Redesigning a minibinder against a fungal fucose-specific lectin

The starting design is a 93-residue minibinder that rests its first and third helices on strands and loops of a fucose-specific lectin from Orbiliaceae. All structures and outcomes here are computed, so every statement about binding is a prediction rather than a measurement.

Target sequence: MDFTWQDLVDYLQALSGAIPEESPSIHLLYEEDNLLIEKLWFRSKLLKQFLITPDVRTDTPALYLLNDETRLVFFVDTEDVLRGGRYDPDEQDWVLELDGEGDITIPQNSKLSGCFTPEGQIVFFQNESGLLQGIEIQDSTWELLHPTPAKPVEGTRHLVIRTANENLYLFYIGRDKYIHYLVKVPETGEWQDNVLNSPILEKTIVNFMVIPDEDMKFETQILTTDSLIGIDKVGVLTEFGKVAEGKFTPISGKECVIETIRLVKKGVKAIAGKAVKDKKT

Starting binder: SDEKKLRRVFVLIVYKMRLENYEPVFEVLEEEAEEIVEKIIESGDKEKIEKALKLAKKFLEFSKKVARFEVKESNYELAERVFEYLIKRLEKA

Computed backbone of the complex, before any changes:
């Protein structure tokens, strides 16, 4: 069963979203006709789809956060304003509850990333100046943080990982064409910028995912305009396959990459779910 | 603002059409939407009235799009009715 180019993009976006803890299926967010839609996938088969809300910007960035007790979505409405929603299982519907001082305008090419924190959530985006900036959310009320010192490309994919020792890592694509990560220093609250050990990527990065290790050595999987590649903990690049005409073709001898992609999906679920389950209240 | 509150109510009118028992929720939302629209009309602010009109037309279109998601026809008819009513009311203001 072949993965299309769109399936690979959706797969990598799902790695920043939530996967139900005990299910082999995956929940992905889509915008169709200015509606935000959740699609439940089992392997490569669409099982169900559910409307979350209307009034969603064409090609909205989207973020899905899920733990045992909380299911959240973040997206951009047709007025370019950041919105959030929480699923209420008792009412079996979504409740839109994101408040703060004024509206947060999200530029067209900005993407979303975020994670749960002990107090609530944190969400990142590129502001109108192209800087990575975040909000901290508690009880559906947000506080705007100072911009980070990152120097990202416009429209960078970025992602936030909270490790078992509660460090926050914000990964992004730098103007130097390297993948960078910011680490927040707990004592000062300042971000330290680091460059991931990798060769220079000559092609446009469409999306990427990071697989953390306890030693803070990161493996990445990177989707470019024509390929899926991996960069291991020591910076060695391996090509897994080609993307052409909306279709992914594994390199000969790499047919197991499909199963590896499925296993990484399960691993990201474990990281996101474990981070919430392992958090210190 | 009245525009932000109206938008929030309109989102709920459209989103809640998918509920099995929509009508009780709709009646509350319909009343809220009518109150806000009448307040906007009474303000006499032509710019606010025009924005509300555009919003009602926009959400009438959203109701049509959402109706394809296994929505009861009677639920869609309720949402369509309130938006068409509000549009006519705003056009005459």
């Amino acid at each position: 069963m072949d993965f299309t180019w769109q399936d690979l993009v959706d797969y990598l976006q799902a790695l920043s979203g939530a996967i139900p803890e005990e299910s082999p299926s995956i929940h992905l967010l889509y915008e169709e006709d200015n509606l935000l839609i959740e699609k439940l996938w089992f392997r490569s088969k669409l099982l169900k789809q559910f409307l979350i809300t209307p009034d969603v910007r064409t090609d909205t960035p989207a973020l899905y956060l899920l733990n045992d007790e909380t299911r959240l979505v973040f997206f951009v409405d047709t007025e370019d304003v950041l919105r959030g929603g929480r699923y209420d299982p008792d009412e079996q519907d979504w409740v839109l509850e994101l408040d703060g001082e004024g509206d947060i305008t999200i530029p067209q090419n900005s993407k979303l990333s975020g994670c749960f924190t002990p107090e609530g959530q944190i969400v990142f985006f590129q502001n109108e100046s192209g800087l990575l900036q975040g909000i901290e959310i508690q009880d559906s009320t947000w506080e705007l943080l100072h911009p980070t010192p990152a120097k990202p490309v416009e429209g960078t994919r970025h992602l936030v990982i909270r490790t078992a020792n509660e460090n926050l890592y914000l990964f992004y694509i730098g103007r130097d064409k390297y993948i960078h990560y910011l680490v927040k220093v707990p004592e000062t609250g300042e971000w330290q910028d680091n460059v991931l050990n990798s060769p220079i990527l000559e092609k446009t990065i469409v999306n990427f995912m990071v697989i953390p290790d306890e030693d803070m050595k990161f493996e990445t999987q990177i989707l470019t305009t024509d390929s899926l590649i991996g960069i291991d903990k020591v910076g060695v690049l391996t090509e897994f396959g080609k993307v052409a005409e909306g279709k992914f073709t594994p390199i000969s001898g790499k047919e197991c990459v499909i199963e590896t992609i499925r296993l990484v999906k399960k691993g990201v679920k474990a990281i996101a779910g474990k981070a919430v389950k392992d958090k210190k209240t | 603002s009245d525009e932000k509150k109206l938008r929030r109510v309109f989102v709920l009118i459209v989103y809640k059409m998918r509920l099995e028992n929509y009508e009780p929720v709709f009646e509350v939302l319909e009343e809220e939407a009518e109150e806000i629209v009448e307040k906007i009309i009474e303000s006499g602010d032509k710019e606010k009235i025009e924005k509300a009109l555009k919003l009602a037309k926009k959400f009438l279109e959203f109701s049509k799009k959402v109706a394809r998601f296994e929505v009861k026809e009677s639920n869609y008819e309720l949402a369509e009715r309130v938006f068409e009513y509000l549009i006519k009311r705003l056009e005459k203001a």

From helix 1, the binder's V11 and V14 lie against target P54, while Y15 and R18 meet target L51. From helix 3, the binder's F62 and V66 cover target N34, L35, L51 and P54. Around these contacts, binder lysines and arginines pair with the target's acidic D55, E79, D93 and D103. Each candidate is built on the current lead, the best design so far, and compared with it. Changes always refer to binder residues.

1. With R7->T in helix 1 and F59->H in helix 3, the modelled interaction gets much weaker. In the starting design, R7 forms salt bridges with target D55 and E79, and F59 rests against D55. Threonine has neither the reach nor the charge of arginine, and histidine is more polar than phenylalanine. Either could matter, but the candidate has no reliable placement on the target from which to read new contacts.

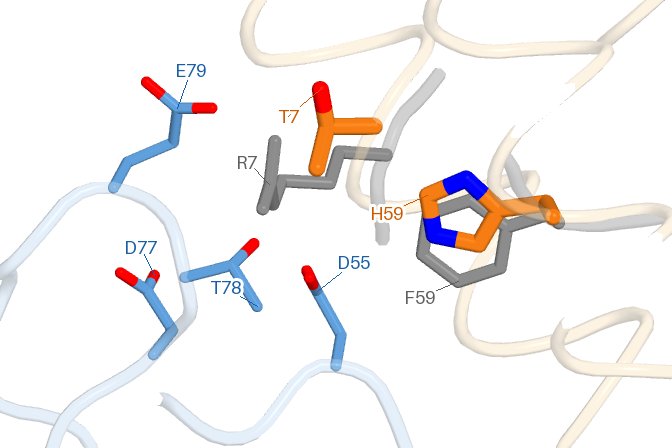
R7->T and F59->H near target D55, D77, T78 and E79, with old side chains in gray, new ones in orange and target residues in blue. Each close-up shows one of several predicted models, with close polar atoms joined by dashes; the text counts only contacts that most of the models share.

2. R18->L and F69->Q together make the modelled interface deteriorate sharply. Binder R18, in helix 1, had lain against target L51, while F69, in the loop after helix 3, only grazed target L35, I37 and Q49. The model cannot place this candidate with confidence. Glutamine may suit those mostly hydrophobic neighbours poorly, though the two changes cannot be separated here.

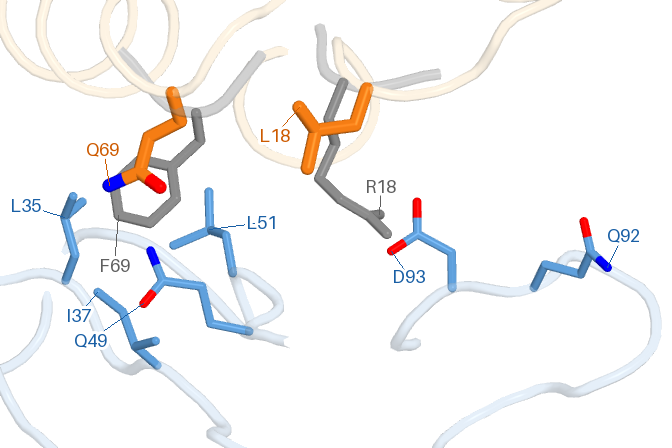
F69->Q and R18->L beside target L35, I37, Q49, L51, Q92 and D93.

3. Combining K4->L with K65->D gives a far weaker modelled interaction. Binder K4, near the start of helix 1, had paired with target D103, and K65 in helix 3 had hydrogen-bonded to the backbone of target D33. No dependable binding arrangement emerges. Putting an aspartate beside the acidic D33 could cause repulsion, and leucine cannot replace the salt bridge.

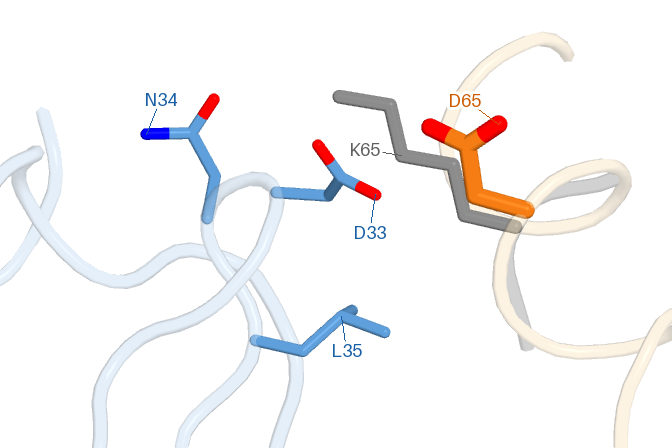
K65->D near target D33, N34 and L35, with the candidate laid onto the earlier design's pose.

4. After V14->L in helix 1 and R68->S in helix 3, the modelled interface deteriorates badly. Binder V14 had sat against target P54, whereas R68 only brushed target D33. The larger leucine might crowd the proline, and serine removes a positive charge near an acidic loop. With the binder's position uncertain, both explanations remain guesses.

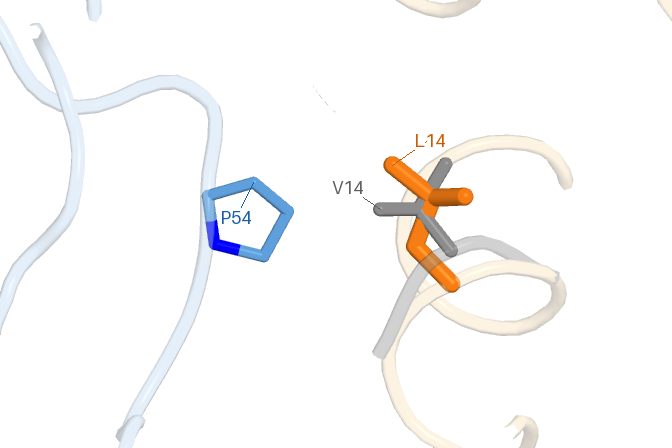
V14->L beside target P54.

5. The changes V66->L and F69->L leave the modelled interaction much weaker. Binder V66 had nestled against target L35 and L51, with F69 at the edge of the same patch. Again there is no trustworthy placement, so the starting design remains the current lead. Both replacements are hydrophobic, which suggests that shape matters here as well as greasiness.

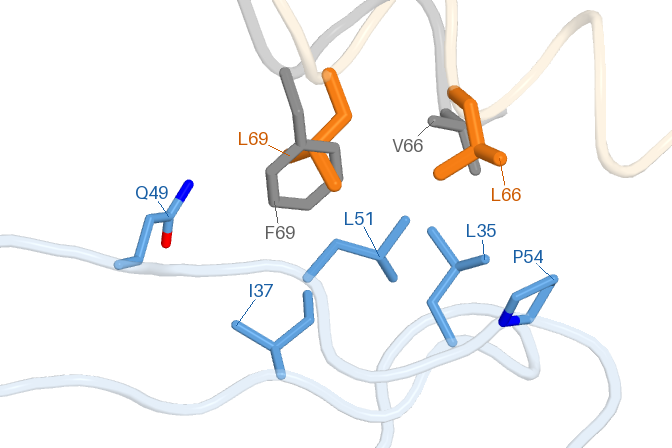
V66->L and F69->L among target L35, I37, Q49, L51 and P54.

6. With Y15->R in helix 1 and L19->R in the loop that follows, the modelled interface improves. Binder Y15 had contacted target L51, I52, D93 and W94. R15 keeps its hydrogen bond to the W94 backbone and lies along target I52, T53, P54 and L96. Where L19 had no lasting contact, R19 forms a salt bridge with target E91. Arginine plausibly suits this region because its long stem can pack while its tip meets backbone oxygens or acids. Both changes enter the current lead.

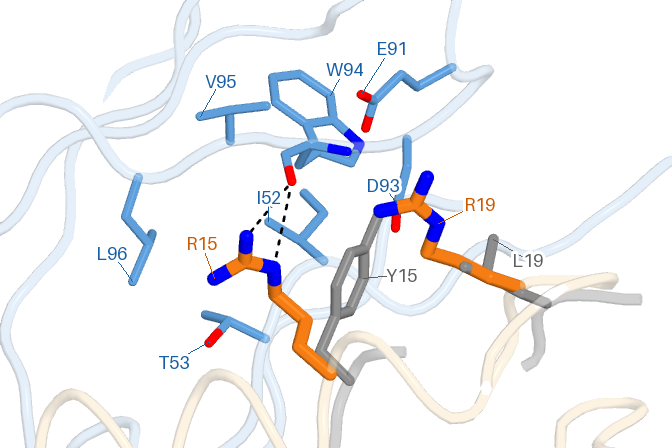
Y15->R and L19->R near target I52, T53, E91, D93, W94, V95 and L96.

7. Next come R18->I and F62->Y, and the modelled interaction gets stronger. Binder I18 loses the contact that R18 made with target L51. In helix 3, Y62 gives up the phenylalanine's contact with target L35, but stays against N34, P54 and D55 and adds a hydrogen bond to D55. Binder R7 also shifts from target T78 and E79 to a salt bridge with D77, near the like-charged R83. The new hydroxyl is an appealing explanation, although it is not tested alone. The pair is carried forward.

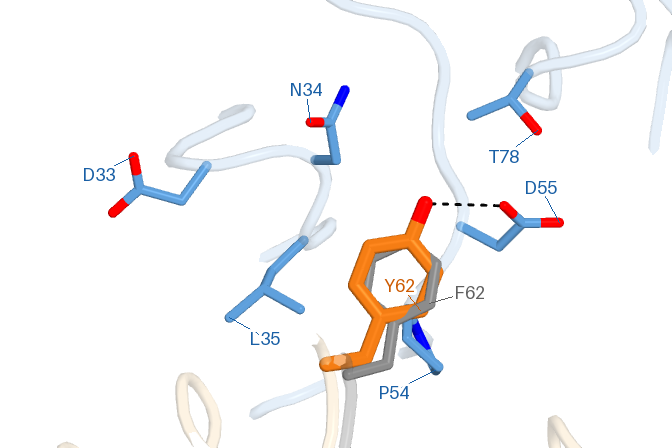
F62->Y beside target D33, N34, L35, P54, D55 and T78.

8. L12->E and I18->L, both in helix 1, improve the modelled interface. Neither old residue had a persistent contact. Now E12 just reaches target L96, L18 settles against target L51, and binder R15 gains a hydrogen bond to the backbone of target I52. Leucine branches farther from the backbone than isoleucine, which may help it reach L51. Its presence here also suggests that F69->Q was the problem in candidate 2, though the background differs. This becomes the current lead.

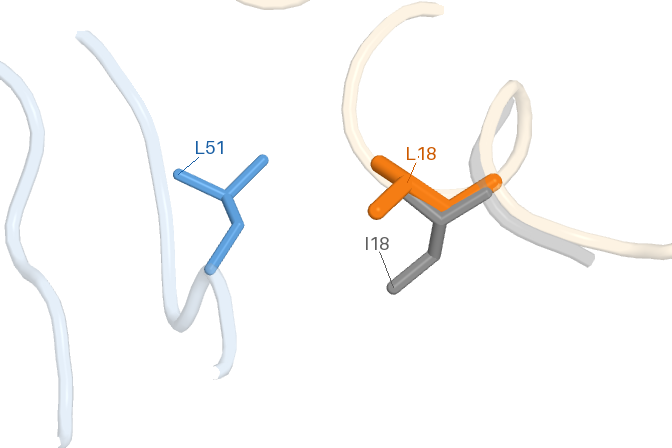
I18->L next to target L51.

9. When K4->E joins F69->D, the modelled interaction gets far weaker. Binder E4 trades the salt bridge with target D103 for one with R83, a reasonable exchange on its face. In the current lead, however, F69 rests firmly on target I37, Q49 and L51, and D69 keeps only a faint contact with Q49. Binder R68 also loses its salt bridge with target E32. Replacing a ring with a small acid on this hydrophobic patch is the likelier cost.

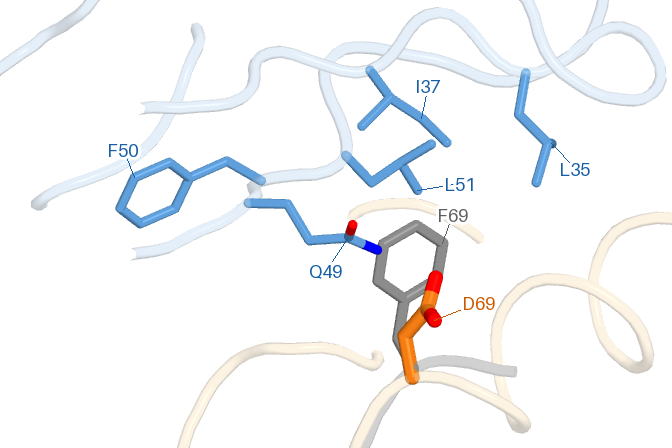
F69->D near target L35, I37, Q49, F50 and L51.

10. With K4->Q and K58->Q, the modelled interaction stays about the same. Binder K4 had paired with target D103, and K58 in helix 3 had paired with target D55 and hydrogen-bonded to T78. The glutamines only skim D103 and D55. Binder R7 moves from target D77 back toward T78 and E79, which may compensate. These two lysines appear dispensable, but the current lead is retained.

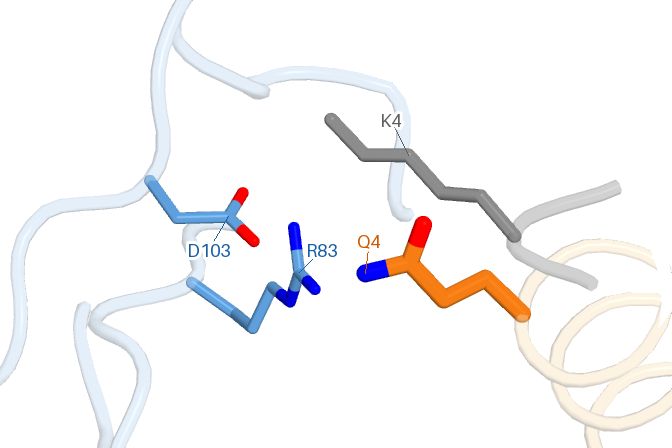
K4->Q near target R83 and D103.

11. F59->S and F69->G cause a steep deterioration of the modelled interface. Binder F59 had lain against target D55, and F69 against target I37, Q49 and L51. Neither replacement holds a contact. Binder R7 also loses its packing on target D55 and D77, and R68 its salt bridge with E32. Removing two rings probably uncovers too much surface, though their shares are unknown.

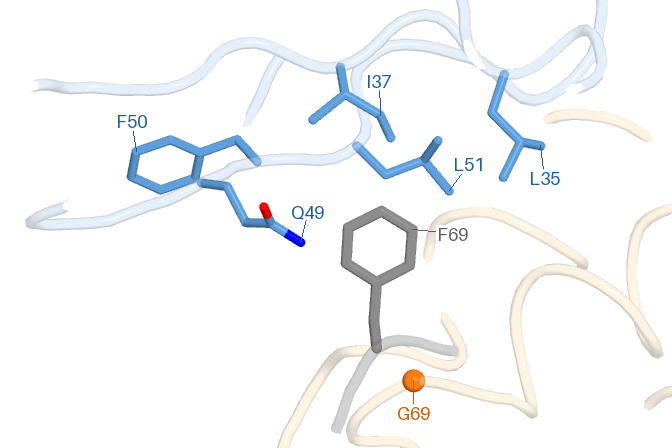
F69->G near target L35, I37, Q49, F50 and L51.

12. Under R15->Y and Y62->F, both returns to starting residues, the modelled interaction gets much weaker. Binder Y15 regains its original contacts, including the hydrogen bond to target W94, but lacks the arginine's bond to the I52 backbone and its salt bridge with D93. F62 touches target L35 again but cannot hydrogen-bond to D55. Plenty of packing remains, so the lost polar contacts may be what counts.

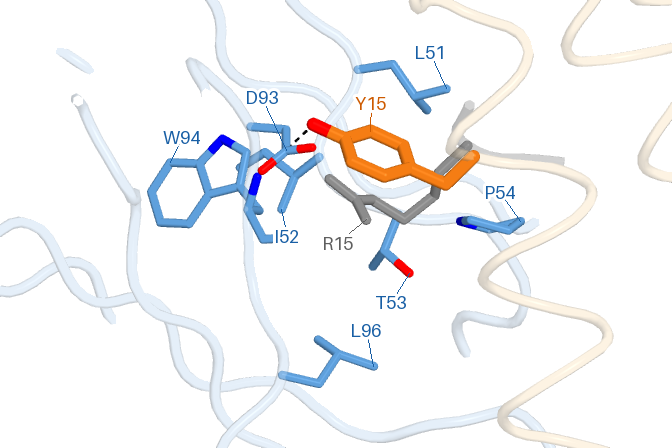
R15->Y among target L51, I52, T53, P54, D93, W94 and L96.

13. The modelled interface deteriorates with R7->K and Y62->K. Binder K7 forms salt bridges with target D55, D77 and E79, but lacks the arginine's packing and its hydrogen bond to the D55 backbone. K62 pairs with target D55 and bonds to the P54 backbone, while losing the ring's contact with N34. Binder K58 stops pairing with D55, although K65 gains a salt bridge with target D33. Extra charge pairs apparently do not make up for the lost fit.

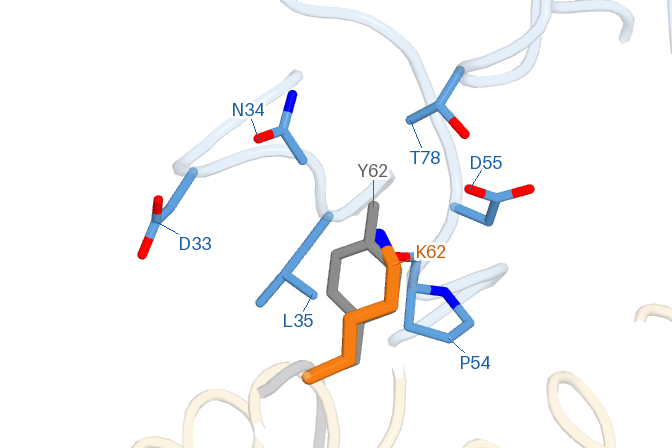
Y62->K beside target D33, N34, L35, P54, D55 and T78.

14. R15->S with Y62->F yields a weaker modelled interaction. The short serine only grazes target L51, I52 and P54, giving up both backbone hydrogen bonds and the D93 salt bridge. Binder F62 rests on target P54 and D55 without a hydrogen bond. The drop is smaller than for candidate 12, which differs only at position 15, so serine fares better than tyrosine in this background. The contacts do not explain why.

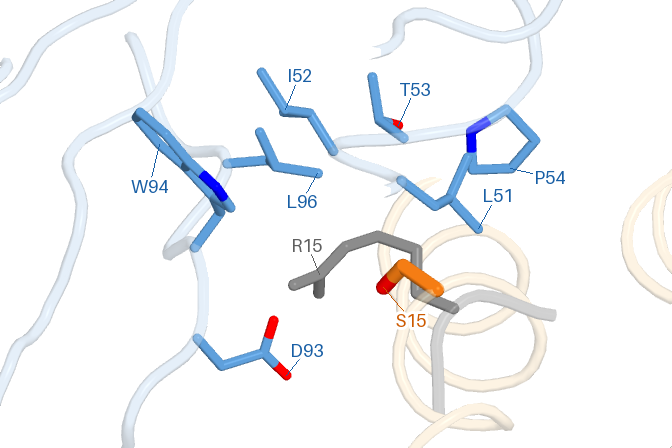
R15->S among target L51, I52, T53, P54, D93, W94 and L96.

The best design is candidate 8, which carries L12->E, Y15->R, R18->L, L19->R and F62->Y. Its modelled interaction is far stronger than the starting design's, and its interface is predicted with confidence.

Final binder: SDEKKLRRVFVEIVRKMLRENYEPVFEVLEEEAEEIVEKIIESGDKEKIEKALKLAKKFLEYSKKVARFEVKESNYELAERVFEYLIKRLEKA

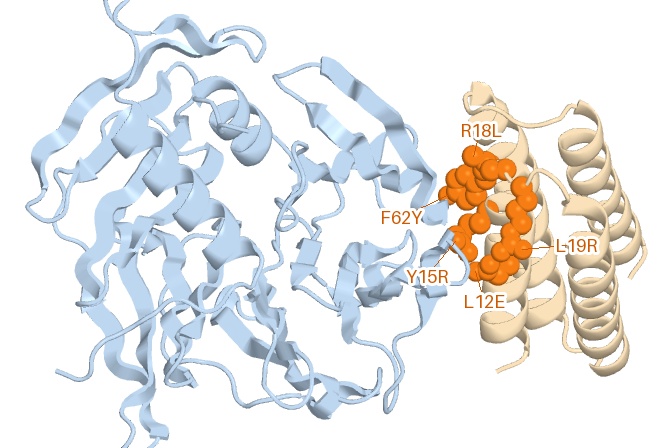
The whole final complex, with the target in pale blue, the binder in pale orange and side chains that differ from the start as orange spheres.

For this target, the predictions favor hydrophobic cover over I37, L51 and P54, bordered by hydrogen bonds and positive charges. On the binder, that means valines at 14 and 66, leucine at 18 and phenylalanine at 69. Position 15 favors arginine, which reaches the backbone of target I52 and W94 as well as D93, the acid that binder R19 also pairs with in the final model. Around target D55, the favored set is arginine at 7, phenylalanine at 59 and tyrosine at 62. Binder K65 and R68 meet target D33 and E32, while the lysines at 4 and 58 can give way to glutamine.

The predictions argue against replacing binder F69, enlarging the two valines, placing an acid beside target D33, or trading the R7 and Y62 pair for lysines. Since every candidate carries two changes, these preferences are firmer for the combinations than for any single position.